The surface this nanobody covers is a patchwork of helices and loops, rich in polar and charged side chains, on 4-hydroxy-tetrahydrodipicolinate reductase from Lactobacillaceae.

The target sequence is: MIKAIVSGFTGSMGQKVLAMINGESDLQLVGAFNPIIKSLDPADYDLDDSVKVFNDLSQIDIAADIWIDFSIPSAVFENTKFAIEHGIRPVIGTSGMSEEQVSELKELADSKKVGGIIASNFGVSAVLMMKFAQVAAKYFDHSEVLEFHHEDKLDAPSGTAMNTAKLIHEVQGKDQESNPNEQDKIGARGGDYHGIKIHAVRLPGFVADEEVIFGGQGETLTIKQSTTDRASFMKGVRIAISEVMKRDELIIGLEKII

The starting nanobody is: QVQLVESGGGLVQPGGSLRLSCVDSRSFLSENVSNWYRQAPGKERELVAALFISGHPEYADSVKGRFTISRDNAKNTVYLQMRDLKPEDTAVYYCNLLDDDPSYPSPWGQGTQVTVSS

The predicted pose of the binder on its target:
């Protein structure tokens, strides 16, 4: 029985984690944490009476195996540090940590021999798309990335699209060549990462889609994933839970374990 | 895009009541924490009430016992029932849906003015 604390349990992703835990016979919710709540009564959150609810890290006095975090950027570093310091394996889906913060947590996890994962995307299809793109990048010198998100997404490119471009570039080991005579009058050629164009679509009807198009002489290859419901991320979270139980270091990215 | 439309404000005497409404055209109310905020002239925006996905409400101490937050998922509407209004409740009131993905924050609407004059 793997004992779990869920941080950010009142939010939409946190609620999906709770439902996933409830559907798994080898997972047990033992704690729920959110610093902004006032009530610590589990019944107020439709939680079993055996679950302990917290709003202050310093009050967490229960034993747990895993810390699942879908909270906010301003809290995630301290939450993860707390988990590792207490021997609780973090499964982190919250973004916003700096490279320096992540490096500090990796060192702490190494010294404590505590397995964990920080992932920007728990979608199995997105991770597989990135892995297949790495394979394709060995055989094609030209590619472009298209990502499609709901119109409310404020940043571009998406983290997943930027990571896809980085992974392609790492495999190729060189910048993609561009046509020096190209005229891009209104920015239609998108963003540019070492010659890899990244295009961001923002429209109602999308949740999170991405495709990578590789071009060669006489052929193209398209690798596409589509996410229509964020509940699909729970499969990736479940895989991550099993993997961190077997590890003694902090892993960055779900692609390292699929 | 998210379009949160606040309504129901107005001028009221101390001790009076108002019910504010916030309509969300995208039907995300049941999947998100619903919040009411207020901002008085020259002050910071402050959280007034939160309605968690479970239906559990929480309130700022200054309004507890006087304000009630609720939602009607069939109408895609969250309400703030305000009773026993005081001059210090004078503010522009905003609703907001807190999504735990910072890439999709709910934008602030124009709000609805509540004025409690003595």
């Amino acid at each position: 029985m793997i004992k779990a604390i869920v941080s950010g349990f009142t939010g939409s992703m946190g609620q999906k984690v709770l439902a996933m835990i409830n559907g798994e016979s080898d997972l047990q919710l033992v704690g729920a944490f959110n610093p902004i709540i006032k009530s610590l009564d589990p019944a107020d959150y439709d939680l079993d009476d055996s679950v302990k609810v917290f709003n202050d890290l310093s009050q967490i006095d229960i034993a747990a195996d895993i810390w699942i975090d879908f909270s906010i950027p301003s809290a995630v570093f301290e939450n993860t540090k707390f988990a590792i310091e207490h021997g609780i394996r973090p499964v982190i889906g919250t973004s916003g940590m700096s490279e320096e913060q992540v490096s500090e947590l990796k060192e702490l996890a190494d010294s404590k021999k505590v397995g964990g994962i920080i992932a920007s995307n728990f979608g199995v299809s997105a991770v597989l798309m990135m892995k297949f793109a790495q394979v394709a990048a060995k055989y094609f010198d030209h590619s472009e990335v298209l990502e499609f998100h709901h119109e409310d997404k404020l940043d571009a490119p998406s983290g997943t699209a930027m990571n896809t471009a980085k992974l392609i570039h790492e495999v190729q080991g060189k910048d993609q060549e561009s046509n020096p005579n190209e005229q891009d009058k209104i920015g239609a050629r998108g963003g540019d990462y070492h010659g890899i164009k990244i295009h961001a679509v923002r429209l109602p009807g999308f949740v999170a889609d991405e495709e990578v198009i590789f071009g060669g002489q006489g052929e193209t290859l398209t690798i596409k994933q589509s996410t229509t419901d964020r509940a699909s991320f729970m499969k990736g979270v479940r895989i991550a839970i099993s993997e961190v139980m077997k590890r003694d270091e902090l892993i960055i990215g779900l692609e390292k374990i699929i | 895009q998210v379009q949160l439309v606040e309504s129901g404000g107005g001028l009221v005497q101390p001790g009076g009541s108002l019910r504010l409404s916030c309509v969300d055209s995208r039907s995300f109310l049941s999947e998100n924490v619903s919040n009411w905020y207020r901002q008085a002239p020259g002050k910071e925006r402050e959280l007034v009430a939160a309605l968690f996905i479970s239906g559990h409400p929480e309130y700022a101490d200054s309004v507890k016992g006087r304000f009630t937050i609720s939602r009607d998922n069939a109408k895609n509407t969250v309400y703030l029932q305000m009773r026993d209004l005081k001059p210090e409740d004078t503010a522009v009131y905003y609703c907001n849906l807190l999504d735990d993905d910072p890439s999709y924050p709910s934008p602030w609407g124009q709000g609805t003015q509540v004025t409690v004059s003595s």

Numbering is sequential along each chain, with no antibody scheme. Nobody has measured binding here, and every structure and outcome is computed.

At the start, the binder's CDR2 lies against target I37 to S39, D44 and Y45. Its CDR3 reaches target G11 to M13, D152 to L154 and R230, while CDR1 forms a salt bridge to target D152. Each variant carries edits to the best binder so far, called the working design, and is compared with it.

Would one expect the L29I/L98F variant to bind less well than the starting design? No, better binding is predicted, and it becomes the working design. In CDR3, L98 has no steady contact, whereas the larger F98 rests against target I72. Position 29, in CDR1, makes no lasting contact with either side chain. The new hydrophobic pairing may help, though the edits are not tested separately.

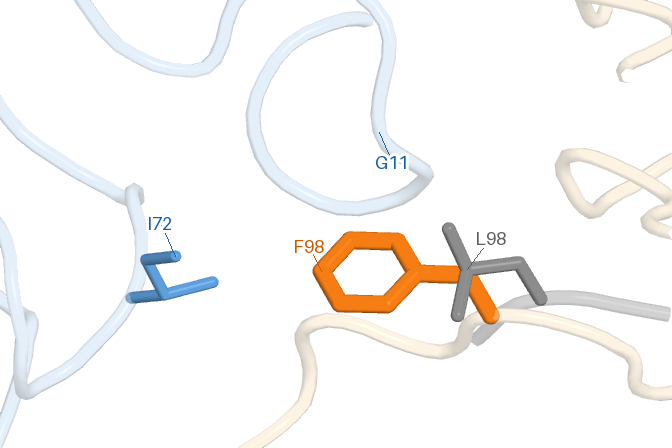
L98F is shown with target G11 and I72, with the old side chain gray, the new one orange and target residues blue. Only one of the repeated predictions is pictured each time, with dashes for its possible hydrogen bonds; the text counts only contacts that most of the models share.

Does H56Y/P105Y compromise binding? Yes, predicted binding falls sharply, and the variant is dropped. In CDR2, H56 lies against target D44 and Y45, while Y56 touches S39 and D44 instead. In CDR3, tyrosine keeps proline's contact with target L154. These modest changes do not explain so large a loss.

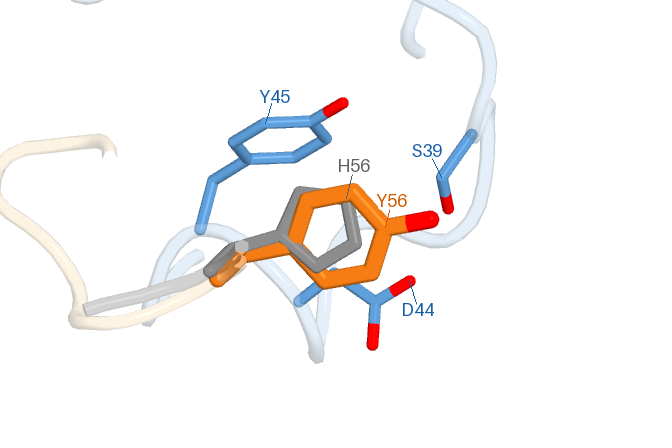
H56Y is shown with target S39, D44 and Y45.

How would D99G/S103L change the interaction? It is predicted to weaken it greatly, so neither edit stays. In CDR3, D99 only grazes target S12, and S103 only grazes target K153, yet the variant has no reliable placement on the target. Glycine may loosen the loop, or leucine may crowd it.

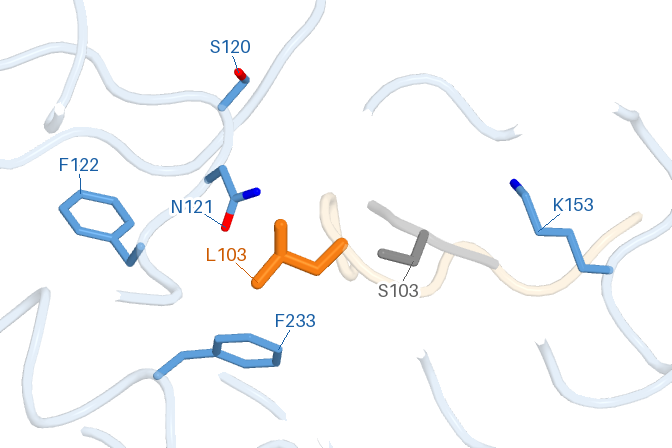
S103L is shown with target S120, N121, F122, K153 and F233.

Does S54A/S103Y weaken or strengthen the binder's grip? It weakens it severely in the prediction, and both edits are discarded. In CDR2, A54 still touches target Y45 but lacks the hydroxyl for serine's hydrogen bond to the D44 backbone. Y103 reaches target H149, A208 and F233, while binder P107 replaces P105 against target L154. The bulky ring may gain its contacts by displacing CDR3.

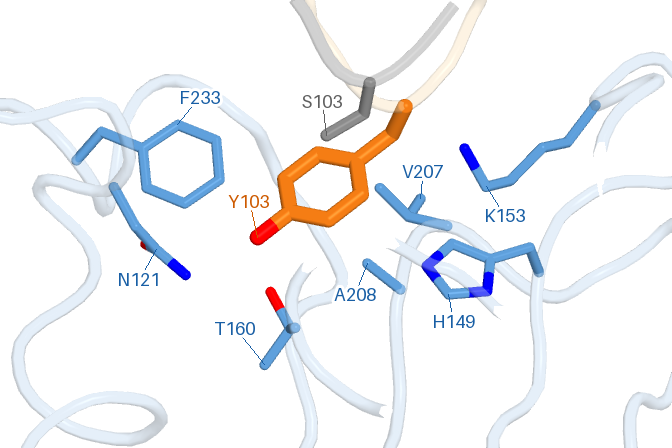
S103Y is shown with target residues including H149, K153, A208 and F233.

How does H56Y/E58D alter the interaction? The predicted interaction is greatly diminished, and the working design stands. In CDR2, E58 lies against target I37 and K38 and hydrogen-bonds to Y45 and the backbone of K38 and S39. The shorter aspartate might not reach these partners, but the variant's position is uncertain, and H56Y could equally be responsible.

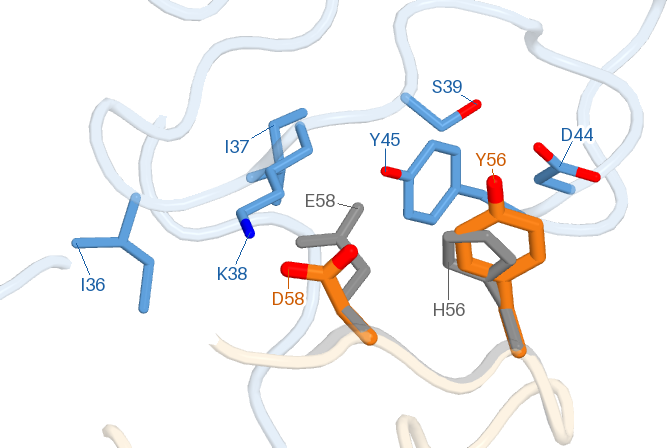
H56Y/E58D is laid onto the earlier design's pose, beside target I37, K38, S39, D44 and Y45.

Is the S54A/F98G variant expected to bind less well than the working design? Yes, weaker binding is predicted, and the variant is set aside. A54 again gives up the hydrogen bond to target D44, and glycine leaves nothing to meet target I72. Binder D100 also loses its hydrogen bond to the target S12 backbone, suggesting that removing the ring unsettles neighbouring parts of CDR3.

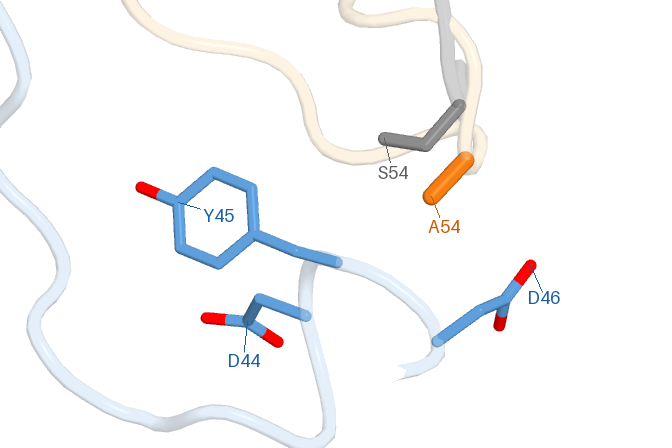
S54A is shown with target D44, Y45 and D46.

Is binding compromised by V33P/F98I/D101Y? No, predicted binding is about the same, and the working design is retained. In CDR1, V33 brushes target T10, whereas P33 sits against T10 and G11. I98 keeps little of phenylalanine's contact with target I72. In CDR3, Y101 trades a salt bridge with target R230 for packing against M13, R230 and F233. Gains and losses may cancel, but the bridge appears replaceable in this setting.

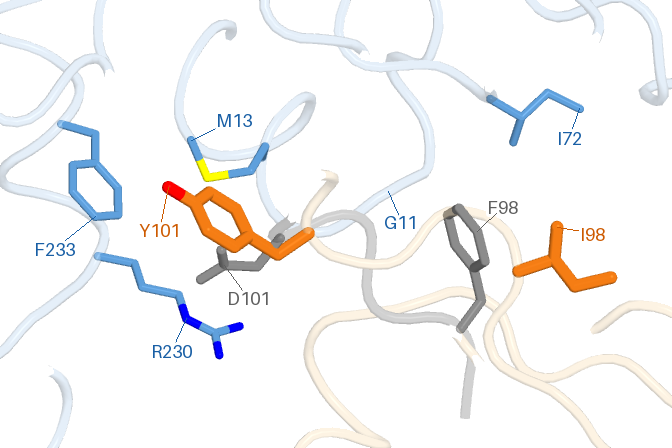
D101Y and F98I are shown with target G11, M13, I72, R230 and F233.

What would F28H/D100L do to the interaction? It would weaken it drastically, by prediction, and is not kept. F28, in CDR1, scarcely meets target D152. D100, in CDR3, nestles against target G11 to M13 and hydrogen-bonds to the backbone of S12 and M13. These residues begin a helix, where exposed backbone NH groups typically welcome a carboxylate. Leucine cannot accept such bonds, which may be why no convincing complex emerges.

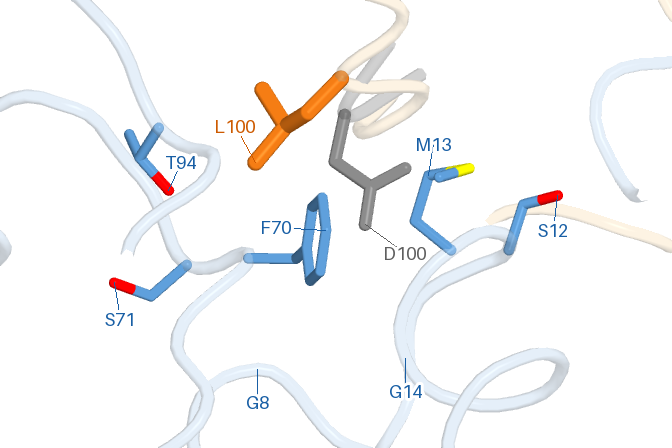
D100L is shown with target residues including S12, M13, G14 and F70.

Is the grip tighter or looser with E58Q/Y59Q/D99T? It is predicted to be looser, so the edits are left behind. Q58 still touches target K38 but loses glutamate's hydrogen bonds. Its neighbour Q59 lacks the backbone hydrogen bond that Y59 makes to K38, and T99 loses a faint contact with target S12. Binder S54 also leaves target D44 and Y45, so CDR2 seems to slip without finding replacement partners.

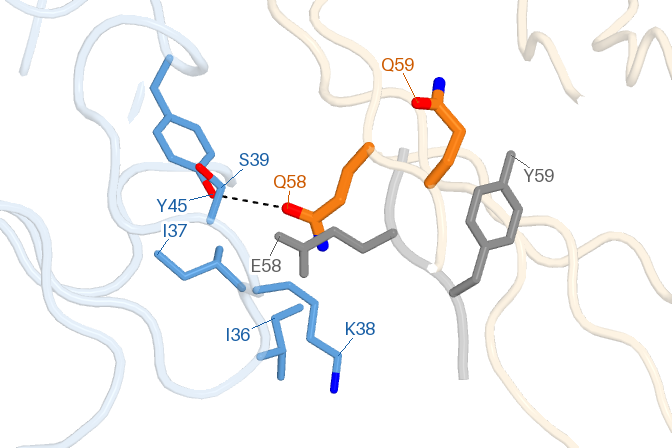
E58Q/Y59Q is shown with target I37, K38, S39 and Y45.

In what way does D100Y/D101Y alter the interaction? It is heavily diminished in the prediction, and the variant is rejected. Y100 spreads over target G8, T10, G11, N34, S71 and I72, hydrogen-bonding to T10 and N34, but abandons the S12 and M13 backbone. Y101 exchanges its salt bridge for contacts including target M13, F70 and F233. Since D101Y is tolerated in other company, losing D100 is the likelier cause, and broader contact apparently cannot compensate.

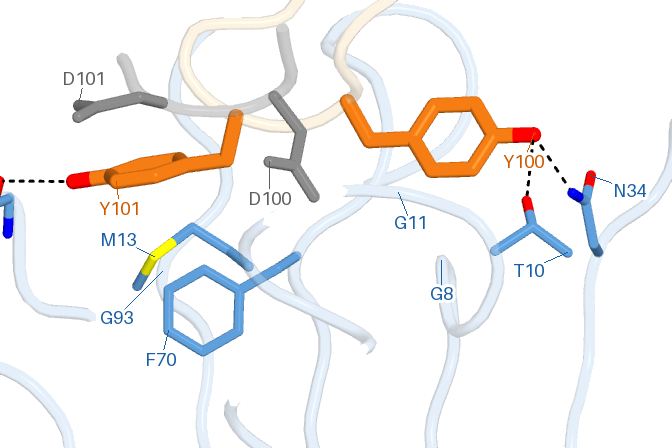
D100Y/D101Y is shown with target residues including T10, G11, M13, N34 and F70.

Should the E31T/I53L/D101E variant bind less well than the working design? Yes, far weaker binding is predicted, and nothing carries forward. E31, in CDR1, grazes target S12, I53 in CDR2 fits against target G11 and Q15, and D101 pairs with target R230. The last two edits preserve chemistry while changing shape or reach, yet the variant cannot be placed with confidence. The responsible edit is unclear.

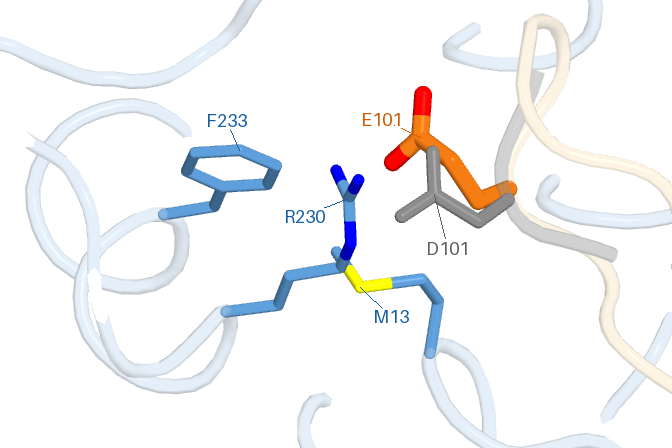
D101E is shown with target M13, R230 and F233.

Does binding suffer with S54T/D101Y/S103T? Yes, it is predicted to suffer badly, and the working design remains. Threonine keeps the hydroxyl of each serine but adds a methyl branch, near target D44 and Y45 at position 54 and near K153 at position 103. Y101 removes the charge facing target R230. With no dependable structure for this variant, the earlier contacts cannot explain the result.

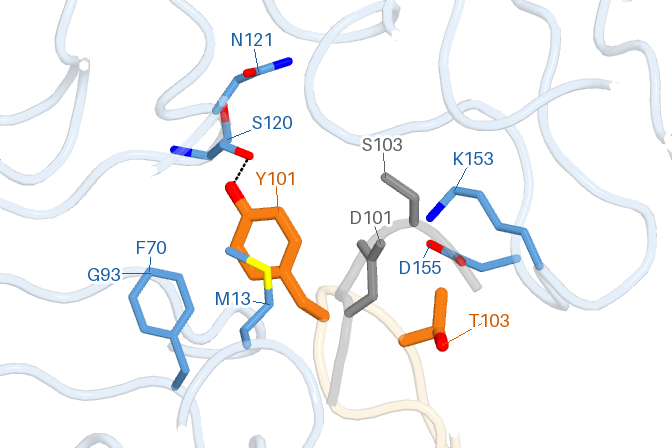
D101Y and S103T are shown with target residues including M13, F70, S120 and K153.

How would I53L/D100A affect the interaction? It is expected to weaken it greatly, and the pair is dropped. Leucine reshapes the side chain facing target G11 and Q15, while alanine removes the carboxylate that meets the S12 and M13 backbone. No credible pose results. Small and large replacements of D100 now fare alike, pointing to its hydrogen bonds, although I53L also appears in an earlier loss.

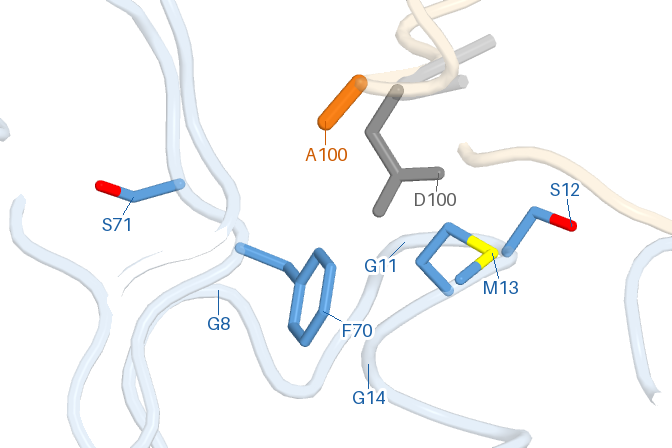
D100A is shown with target residues including G11, S12, M13 and G14.

Does H56R/E58Y strengthen or weaken the grip? It weakens the predicted grip by a wide margin and is not adopted. Arginine might seem a natural partner for target D44, but it replaces the compact ring lying against D44 and Y45. Tyrosine removes the carboxylate that bonds to target K38, S39 and Y45. The modelled placement is unreliable, and neither edit can be singled out.

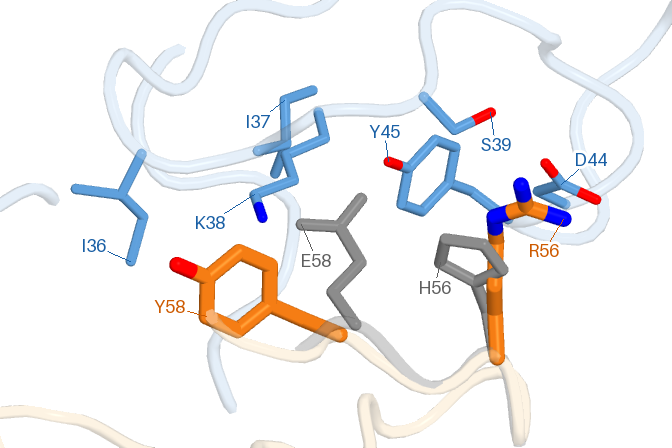
H56R/E58Y is laid onto the earlier design's pose, beside target K38, S39, D44 and Y45.

How does D99V/P105R alter the interaction? The predicted interaction is enhanced, and this variant becomes the working design. R105 keeps proline's contact with target L154 and adds both a salt bridge and a backbone-to-backbone hydrogen bond with D152. Arginine offers a positive charge and a backbone NH, both absent from proline. V99 has no steady contact, so R105 is the likelier contributor, though removing an acid could also matter.

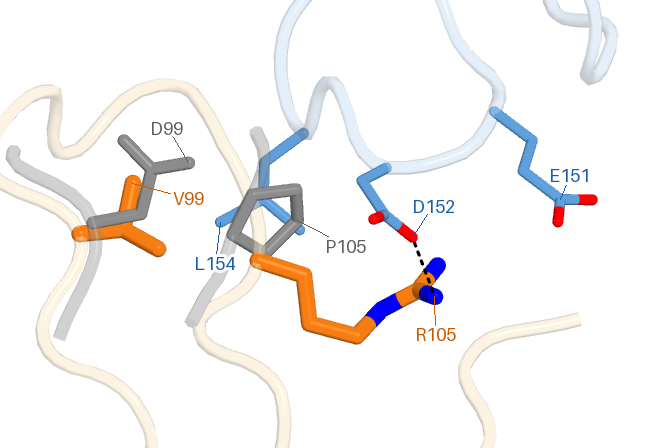
D99V/P105R is shown with target E151, D152 and L154, with the old binder laid onto the new pose.

Would one expect N32M/S54Y/E58Y to bind less well than the working design? No, better binding is predicted, and all three edits carry forward. The binder shifts on the target. Y54 leaves target D44 and Y45 to lie along the helix at Q15, K16 and A19. Y58 gives up the backbone hydrogen bonds to target K38 and S39 and settles against S39, D44 and Y45. In CDR1, position 32 swaps a light touch on target S12 for one on D152, and binder R26 moves its salt bridge from target D152 to E151. The tyrosines may support the new pose together, which would explain why E58Y fares differently alongside H56R.

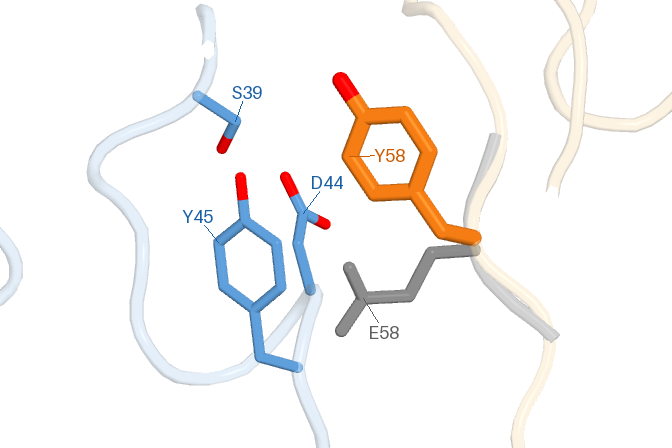
E58Y is shown with target S39, D44 and Y45, with the old binder laid onto the new pose.

Does H56Y/Y58E compromise binding? Yes, predicted binding is far weaker, and the working design is unchanged. In the shifted pose, H56 hydrogen-bonds to the backbone of target D44 and D46, which tyrosine may be too long to reproduce. Restoring E58 removes the ring against target S39, D44 and Y45. The variant has no trustworthy pose, so either loss could be responsible.

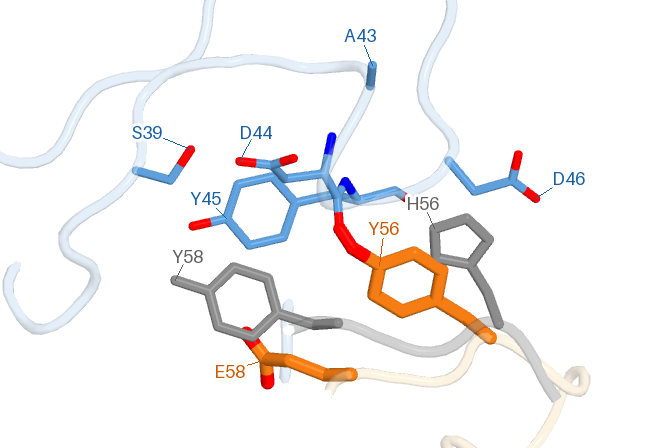
H56Y/Y58E is shown with target S39, A43, D44, Y45 and D46.

The best design overall carries L29I/N32M/S54Y/E58Y/L98F/D99V/P105R. It is predicted to bind far better than the start, with a confidently modelled interface.

Its sequence is: QVQLVESGGGLVQPGGSLRLSCVDSRSFISEMVSNWYRQAPGKERELVAALFIYGHPYYADSVKGRFTISRDNAKNTVYLQMRDLKPEDTAVYYCNLFVDDPSYRSPWGQGTQVTVSS

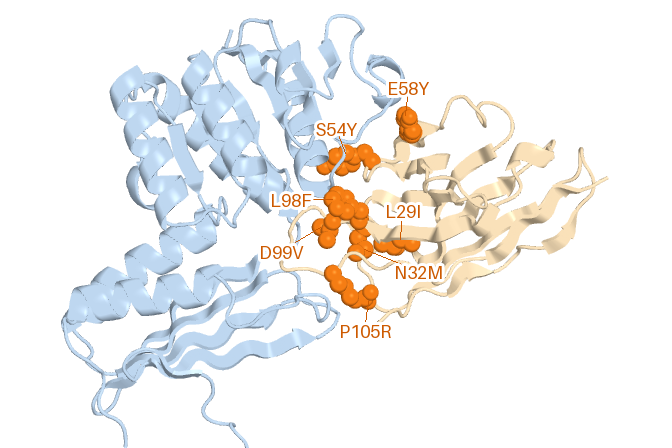
The whole final complex is shown with the target pale blue, the binder pale orange and side chains that differ from the start as orange spheres.

Because the edits come in groups, what this target wants remains an inference. In CDR3, the predictions favor aspartate at 100 for the helix start at target S12 and M13, and arginine at 105 for target D152 and L154. They also favor a small serine at 103 beside target K153, and phenylalanine at 98, which finally rests on target G11.

In CDR2, they favor histidine at 56 for the backbone of target D44 and D46, isoleucine at 53 against S12, Q15 and K16, and tyrosines together at 54 and 58, covering the Q15 to A19 helix and the Y45 patch. In CDR1, R26 and E31 supply opposite charges for target E151 and K16, although E31 also lies near the like-charged D229.

The predictions argue against replacing binder D100, H56, I53 or S103, since every variant that does so fares far worse. They also discourage giving up hydrogen bonds to the target's backbone merely for more contact: bulky rings pay off in some settings, but the favored designs all keep D100 anchored at the start of the helix.